Biochemist: The target is a bacterial EfeO-type cupredoxin-like domain-containing protein: MKKSLFMLYFILISWTLNTFADTGAHPEHSLIGQSGDAAQVSQTIEIKMIENRFIPDEITIKQGETIRFLVKNDGKKHHEFAIDTIENLKEHAKMMRAHPNMVHNDPNRIKVAPGEQKELIWQFTETGIVDFACPFPGHFKGMRGKIYVEKK

The starting minibinder is: DMNAFLRLLRIIRRLYRAYRRLVNPGADDDDDDDDDKKKKGKKGAADDELQDDFEILLTKMADAYRAMLKQ

The predicted pose of the binder on its target:
């Protein structure tokens, strides 16, 4: 049973690698989107942080939308809502495990204290999947979600 | 089309998550604190890497499909 799942997994990886060879010069440009203008927000999505989880953790939006994420921390621990590629989120989580006092202030992330509500306004320009997570030590594997950006 | 492909990937992800819950019924992530991680042996760490690889694969598949459609 596990060998059959590995074979399917390897076939999918091999297919994906071949397709990457055809992608061209701009593989990462604007893939996660960019900071949005509050005047252009098309919808507000509420996200709740309950200890070690985001609710919802699967979101579907349309390409080109500017989204206001209202993120409320109903837990007892500090959390972060970070929008990025899954690779960058994983790398950031590894870095924070090694250097837990590290502080990064970037436009694609907000830190939300217990009981706090903060907003992040983000525009999604490319179709695909954009990931979000809390990269704090011990939180990353349970606190992650996906934004499916559909063609309008 | 792109929307159908994304919906397929979401279904695949939901099936994978359901499979993980069946295989590891006691290893849900409700209690995923740093101070508890000493108990997670090598099997748990390998399972976490498989989960990470799967999540990365979904995003890469969506990126590759989008790039194919632009050609």
């Amino acid at each position: 049973m596990k060998k059959s799942l590995f074979m399917l997994y390897f076939i999918l990886i091999s297919w994906t690698l071949n397709t990457f060879a055809d992608t061209g010069a701009h593989p990462e440009h604007s893939l996660i989107g960019q900071s949005g203008d509050a005047a252009q927000v098309s919808q507000t999505i509420e996200i709740k942080m309950i200890e070690n989880r985001f609710i919802p953790d699967e979101i579907t939006i349309k390409q080109g939308e500017t989204i206001r994420f209202l993120v409320k921390n109903d837990g007892k621990k500090h959390h972060e809502f970070a929008i990025d590629t899954i690779e960058n989120l994983k790398e950031h989580a590894k870095m924070m495990r090694a250097h837990p006092n590290m502080v990064h202030n970037d436009p694609n992330r907000i830190k939300v204290a217990p009981g706090e509500q903060k907003e992040l306004i983000w525009q999604f320009t490319e179709t695909g999947i954009v990931d979000f997570a809390c990269p704090f030590p011990g939180h990353f594997k349970g606190m992650r979600g996906k934004i499916y950006v559909e063609k309008k | 089309d792109m929307n159908a492909f994304l919906r397929l990937l979401r279904i695949i992800r939901r099936l994978y998550r359901a499979y993980r819950r069946l295989v590891n019924p006691g290893a849900d992530d409700d209690d995923d604190d740093d101070d508890d991680k000493k108990k997670k042996g090598k099997k748990g760490a390998a399972d976490d890497e498989l989960q990470d690889d799967f999540e990365i694969l979904l995003t890469k598949m969506a990126d590759a499909y989008r790039a194919m459609l632009k050609q």

Structural biologist: Every structure and outcome here is a model's prediction, not an experimental measurement.

Biochemist: The first trial is L9F/D63E/A67M. Binder Leu9, Asp63 and Ala67 graze target Ile129, Leu31 and Thr23, respectively. How does binding shift, if at all?

Structural biologist: Predicted binding shifts sharply downward. No reliable pose emerges, so contacts can't explain why.

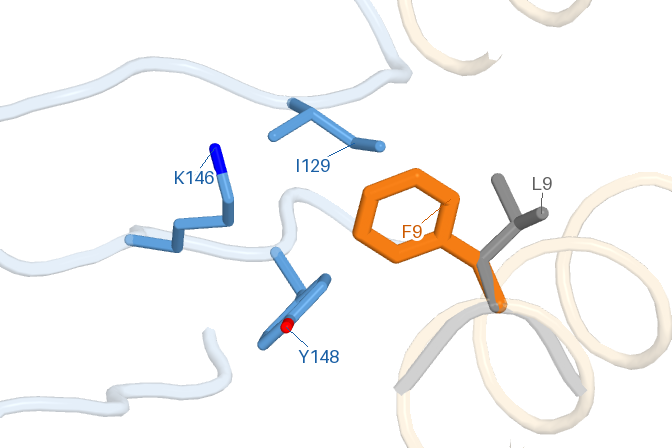
L9F near target Ile129, Lys146 and Tyr148, with the old side chain gray, the new one orange and target residues blue. In every panel, a dashed line is a polar contact in that particular model; only those that persist from model to model count as bonds in the text.

Biochemist: In E49D/L50D/E55D/A62S, binder Glu49 and Glu55 start with salt bridges to target Lys90 and Lys146. Would dropping it mean missing a better binder?

Structural biologist: No, predicted binding declines. The pose shifts and both bridges disappear, although binder Ser62 hydrogen-bonds to the backbone of target Ile129. The shorter aspartates may reach poorly in this pose.

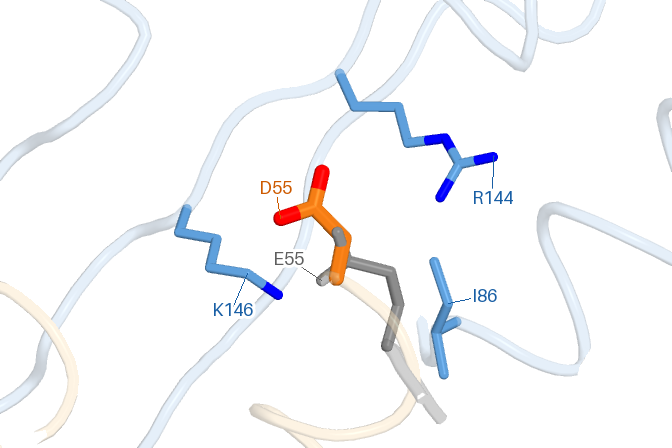
E55D near target Ile86, Arg144 and Lys146.

Biochemist: Take N3E/L6M/R13K. Binder Asn3 rests on target Glu150 and hydrogen-bonds to the Lys151 backbone, Leu6 lies against target Gly128 and Glu150, and Arg13 pairs with target Glu58. Compare it with the running best.

Structural biologist: It is predicted to bind far more weakly, without a dependable pose. Binder Glu3 might repel target Glu150, but that substitution isn't isolated.

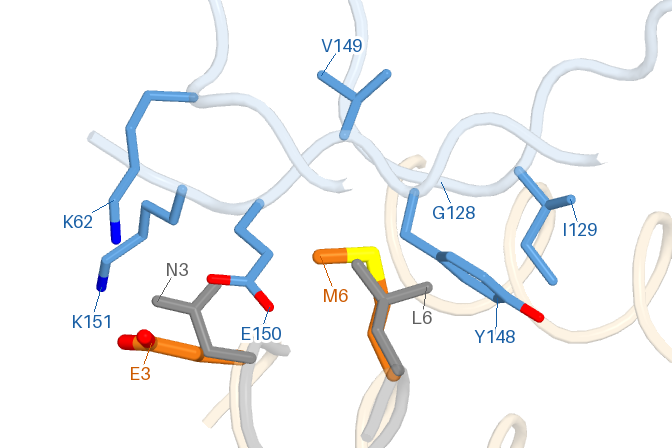
L6M and N3E near target Gly128, Glu150 and Lys151.

Biochemist: With R14Q/D34F/K37Q/M68I, the main contact at stake is binder Arg14's salt bridge to target Glu58. Does binding shift?

Structural biologist: Not appreciably in the prediction, so the starting design stays. Binder Gln14 hydrogen-bonds to target Glu58, and binder Arg10 gains a bridge to it, perhaps compensating. The other new residues make no lasting contact.

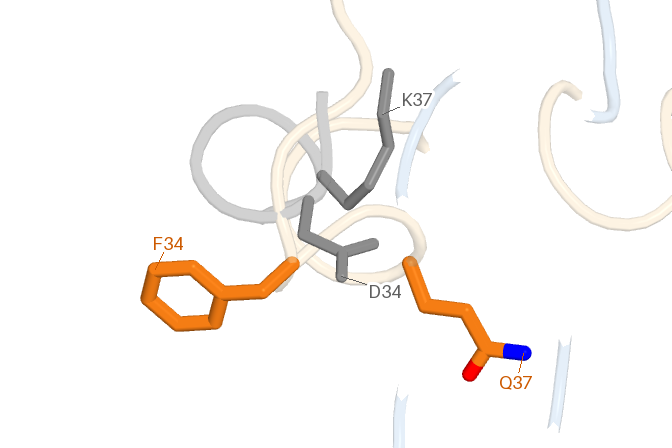
D34F and K37Q, with the old binder laid onto the new pose and no target residue close enough to draw.

Biochemist: Of the binder residues changed in L6V/Y19N/L50N, only Leu6 holds the target, at Gly128 and Glu150. Would I lose a better binder by skipping it?

Structural biologist: No, modelled binding falls. Binder Val6 sits against target Tyr148 instead. Valine may be too short for leucine's site, though the asparagines could also unsettle the binder's helices.

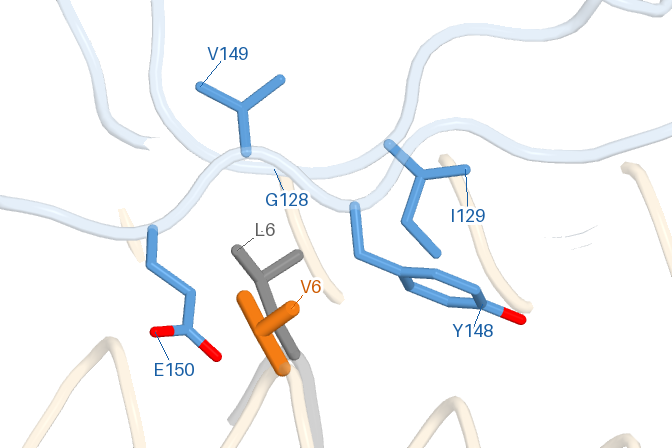
L6V near target Gly128, Tyr148 and Glu150.

Biochemist: Next is D29Y/D52A/A62E. Binder Asp52 bridges target Lys90 and Arg144, while Ala62 nestles against target Gly128 and Ile129. How does it compare?

Structural biologist: Computed binding is much weaker, and the pose is uncertain. Alanine cannot form those bridges, and glutamate may crowd the snug site at binder position 62.

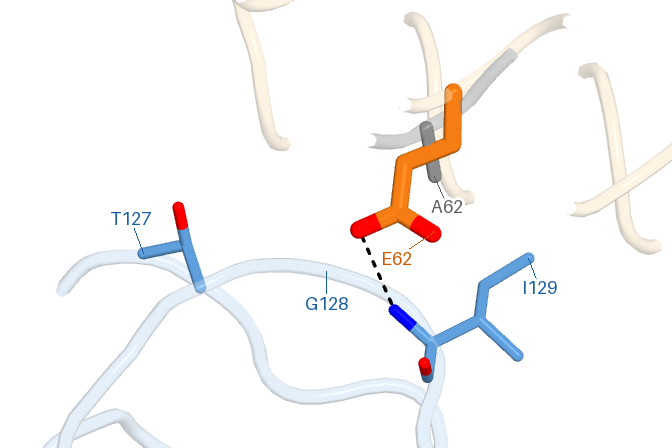
A62E near target Thr127, Gly128 and Ile129.

Biochemist: Before D31E/Q51Y/D63R, binder Asp31 has no stable contact, Gln51 brushes target Lys141 and Arg144, and Asp63 grazes target Leu31. Which way does binding move, if either?

Structural biologist: Predicted binding moves upward, making this the running best. In a shifted pose, binder Arg63 lies against target Leu31 and bridges to target Glu87, while binder Asp32 pairs with target Lys77. Binder Glu31 and Tyr51 touch only lightly. Arginine's reach and positive charge plausibly help, though all three substitutions come together.

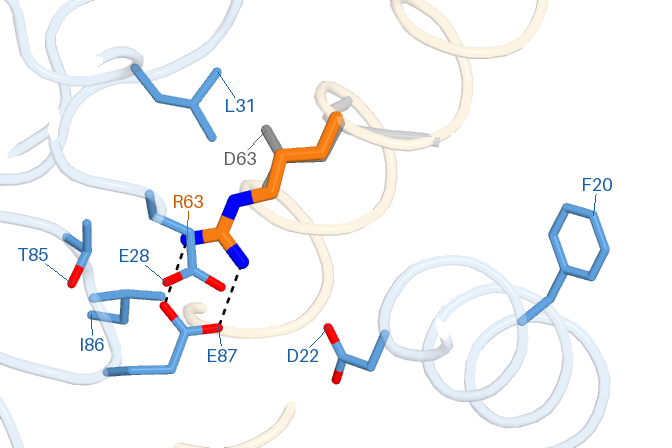
D63R near target Leu31, Ile86 and Glu87.

Biochemist: R14L/E31Q/F54M/R63N replaces that arginine, along with binder Arg14, the partner of target Glu58. Would leaving it out cost me a better binder?

Structural biologist: No, binding is expected to decline. Binder Leu14 rests on target Glu58, and Asn63 only skims target Leu31. Losing both salt bridges may explain it, and binder Glu55 also loses its bridge to target Lys146.

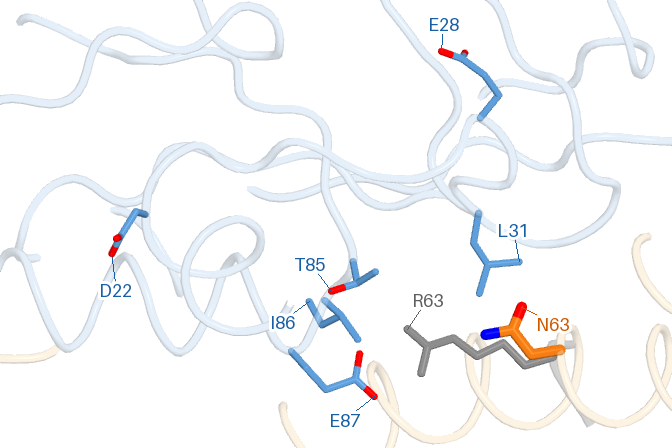
R63N near target Leu31 and Glu87.

Biochemist: For L57K/K60E/R66Y, binder Lys60 starts out brushing target Asp22 and Glu87, and Arg66 pairs with target Glu126. Describe its binding against the running best.

Structural biologist: It is predicted to bind more weakly. The pose moves, binder Tyr66 leans on target Thr127, and Glu60 sits near target Glu87. Repulsion between those acids probably contributes.

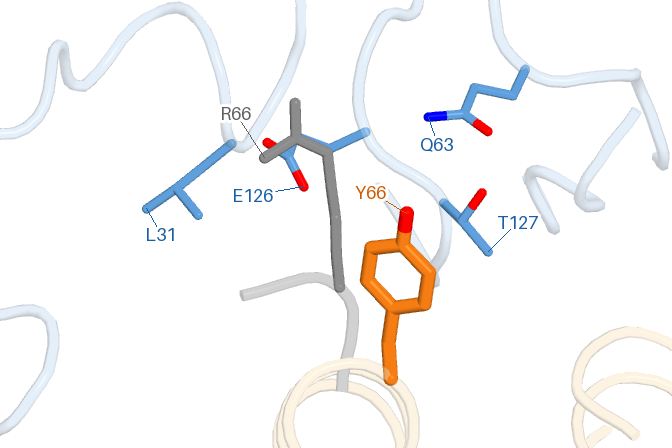
R66Y near target Glu126 and Thr127.

Biochemist: N3E/R14H/F54K/M61Y changes binder Asn3, on target Glu150 and Lys151, and Arg14, on target Glu58, plus two residues without steady contacts. How does binding respond?

Structural biologist: It drops steeply in the prediction, with no trustworthy pose. An acid beside target Glu150 is again a suspect, though replacing binder Phe54 and Met61 could disturb the fold.

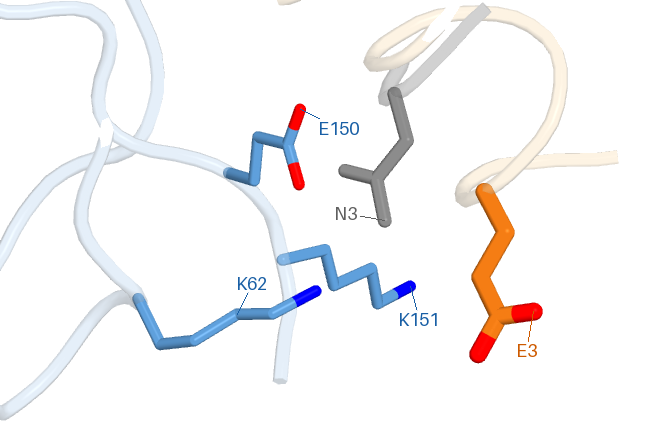
N3E near target Lys62, Glu150 and Lys151, with the variant laid onto the earlier design's pose.

Biochemist: Consider R13H/K40R/K43A/T59S. Binder Arg13 bridges to target Glu58 and touches Lys146, and Thr59 hydrogen-bonds to target Asp131 and Lys146. Would dropping it mean missing a better binder?

Structural biologist: Yes, keep it; it is predicted to bind better and becomes the running best. Binder His13 stays against target Lys146, Ser59 loses those hydrogen bonds, and Arg40 and Ala43 make no lasting contact. Binder Glu49 regains its bridge to target Lys90. Less positive charge beside target Lys146 might help, but these mixed changes don't clearly explain the gain.

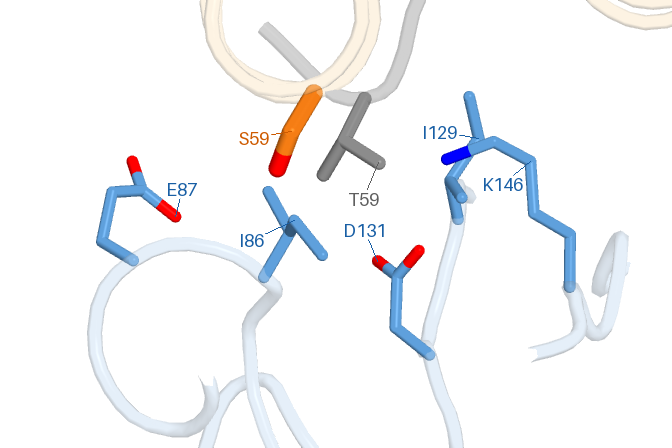
T59S near target Ile86, Glu87, Asp131 and Lys146.

Biochemist: In R7Q/R10Q/D30E, binder Arg7 starts paired with target Glu150, and Arg10 contacts target Glu58, Thr60 and Tyr148. How does it compare?

Structural biologist: Modelled binding is about the same, so the running best stands. Binder Gln7 and Gln10 hydrogen-bond to target Glu150 and Glu58, respectively, suggesting that neutral polar partners suffice there.

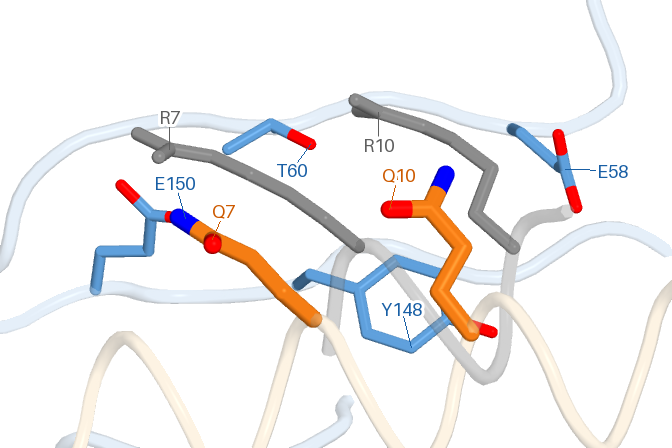
R10Q and R7Q near target Glu58, Thr60, Tyr148 and Glu150.

Biochemist: N3H/D32Y/R63N involves binder Asn3, bonded to the backbone of target Lys151, and Arg63, paired with target Glu87. Is there any shift?

Structural biologist: Predicted binding shifts far downward. Binder His3 hydrogen-bonds to target Glu150 instead, Asn63 merely grazes target Ile129, and Tyr32 brushes target Asn52. Giving up both original contacts probably outweighs new ones between the binder's loop and target Gly138.

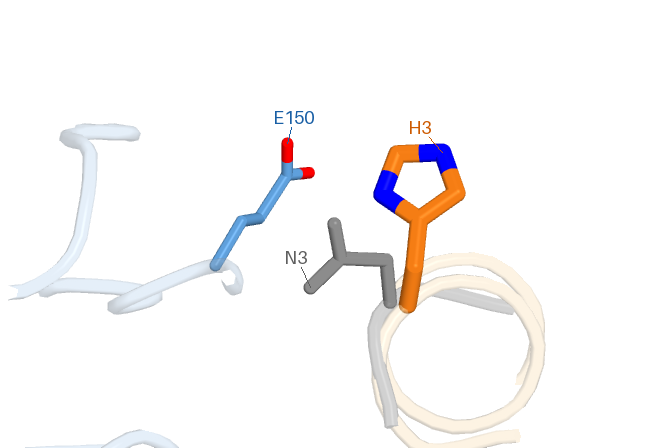
N3H near target Glu150, with the old binder laid onto the new pose.

Biochemist: D28L/D29A/D34E/R66A changes three binder loop residues with little or no contact, plus Arg66, which holds target Glu126 and the Thr127 backbone. Would omitting it forfeit a better binder?

Structural biologist: No, it is expected to bind about equally and isn't carried forward. Binder Ala66 only skims target Thr127, and the new loop residues hold nothing, so the arginine's bonds appear dispensable.

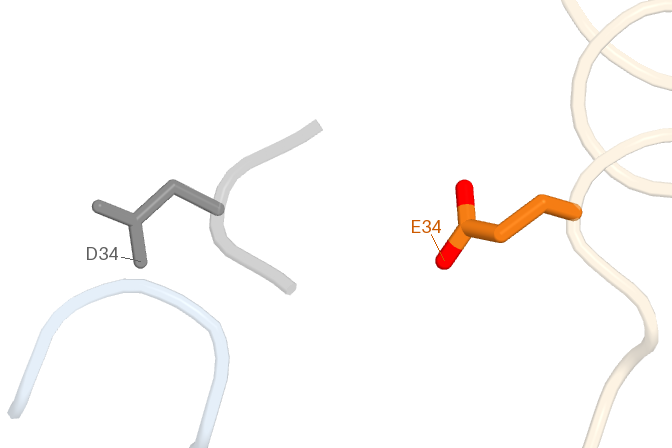
D34E, with the old binder laid onto the new pose and no target residue close enough to draw.

Biochemist: E49K/D52N/E55D alters the binder acids that pair with target Lys90, Arg144 and Lys146. Describe its binding against the running best.

Structural biologist: It is predicted to bind far more weakly. Binder Asp55 keeps its bridges, but Lys49 has no steady partner and Asn52 only hydrogen-bonds to target Arg144. Removing negative charge opposite this basic patch is the likely cost.

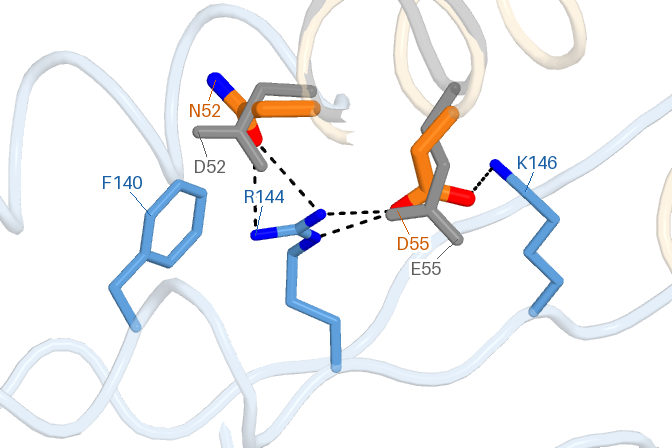
E55D and D52N near target Phe140, Arg144 and Lys146, with the old binder laid onto the new pose.

Biochemist: L6K/D30M/D36S replaces binder Leu6, against target Gly128 and Glu150, and two lightly touching aspartates. How does binding shift, if at all?

Structural biologist: Computed binding falls sharply, leaving no credible pose. Lysine may fit poorly where leucine supplies nonpolar packing, despite the nearby acid.

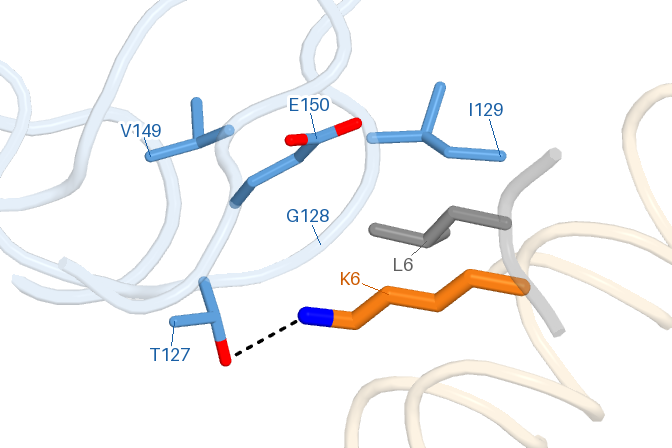
L6K near target Gly128, Ile129 and Glu150.

Biochemist: Before N3Y/D48E/R66H, binder Asn3 holds target Glu150 and Lys151, Asp48 touches target Lys141, and Arg66 pairs with target Glu126. Would I miss a better binder without it?

Structural biologist: No, predicted binding declines greatly, and no pose is reliable. Since binder position 66 tolerates alanine, bulky Tyr3 is a plausible cause, though it isn't tested alone.

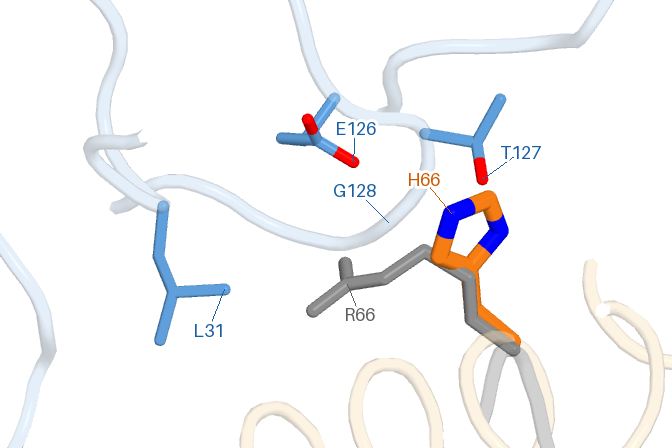
R66H near target Glu126 and Thr127, with the variant laid onto the earlier design's pose.

Biochemist: Which design comes out best overall?

Structural biologist: The one carrying D31E/Q51Y/D63R and R13H/K40R/K43A/T59S, with a confidently modelled interface and better predicted binding than the start: DMNAFLRLLRIIHRLYRAYRRLVNPGADDDEDDDDDKKKRGKAGAADDELYDDFEILLSKMARAYRAMLKQ

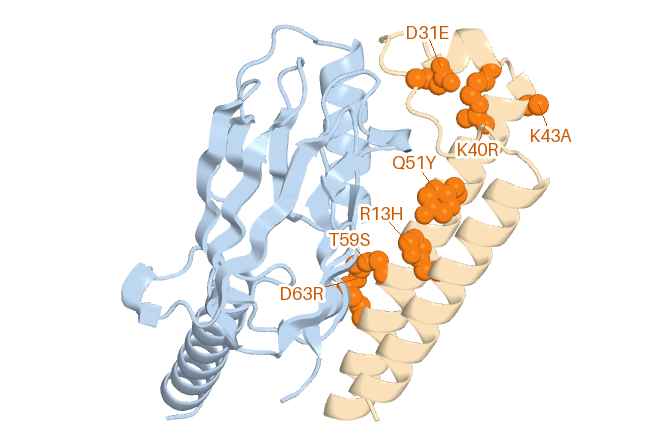
The final complex, with the target pale blue, the binder pale orange and side chains that differ from the start as orange spheres.

Biochemist: What does this target want from a binder?

Structural biologist: The substitutions come in groups, so each position's role is an inference. On the binder's first helix, the predictions favor a small amide, Asn3, at the backbone of target Lys151, and nonpolar Leu6 against target Gly128 and Glu150. Every variant replacing either fares worse. Binder positions 7, 10 and 14 face target Glu150 and Glu58 and accept arginine or glutamine.

On the third helix, they favor acidic Glu49, Asp52 and Glu55 opposite target Lys90, Arg144 and Lys146, small Ala62 against target Ile129, and long, positive Arg63 reaching target Leu31 and Glu87. The binder's loop seems more forgiving. The predictions argue against acidic or bulky residues at binder position 3, acids at 60 or 62, and stripping negative charge from 49 and 52.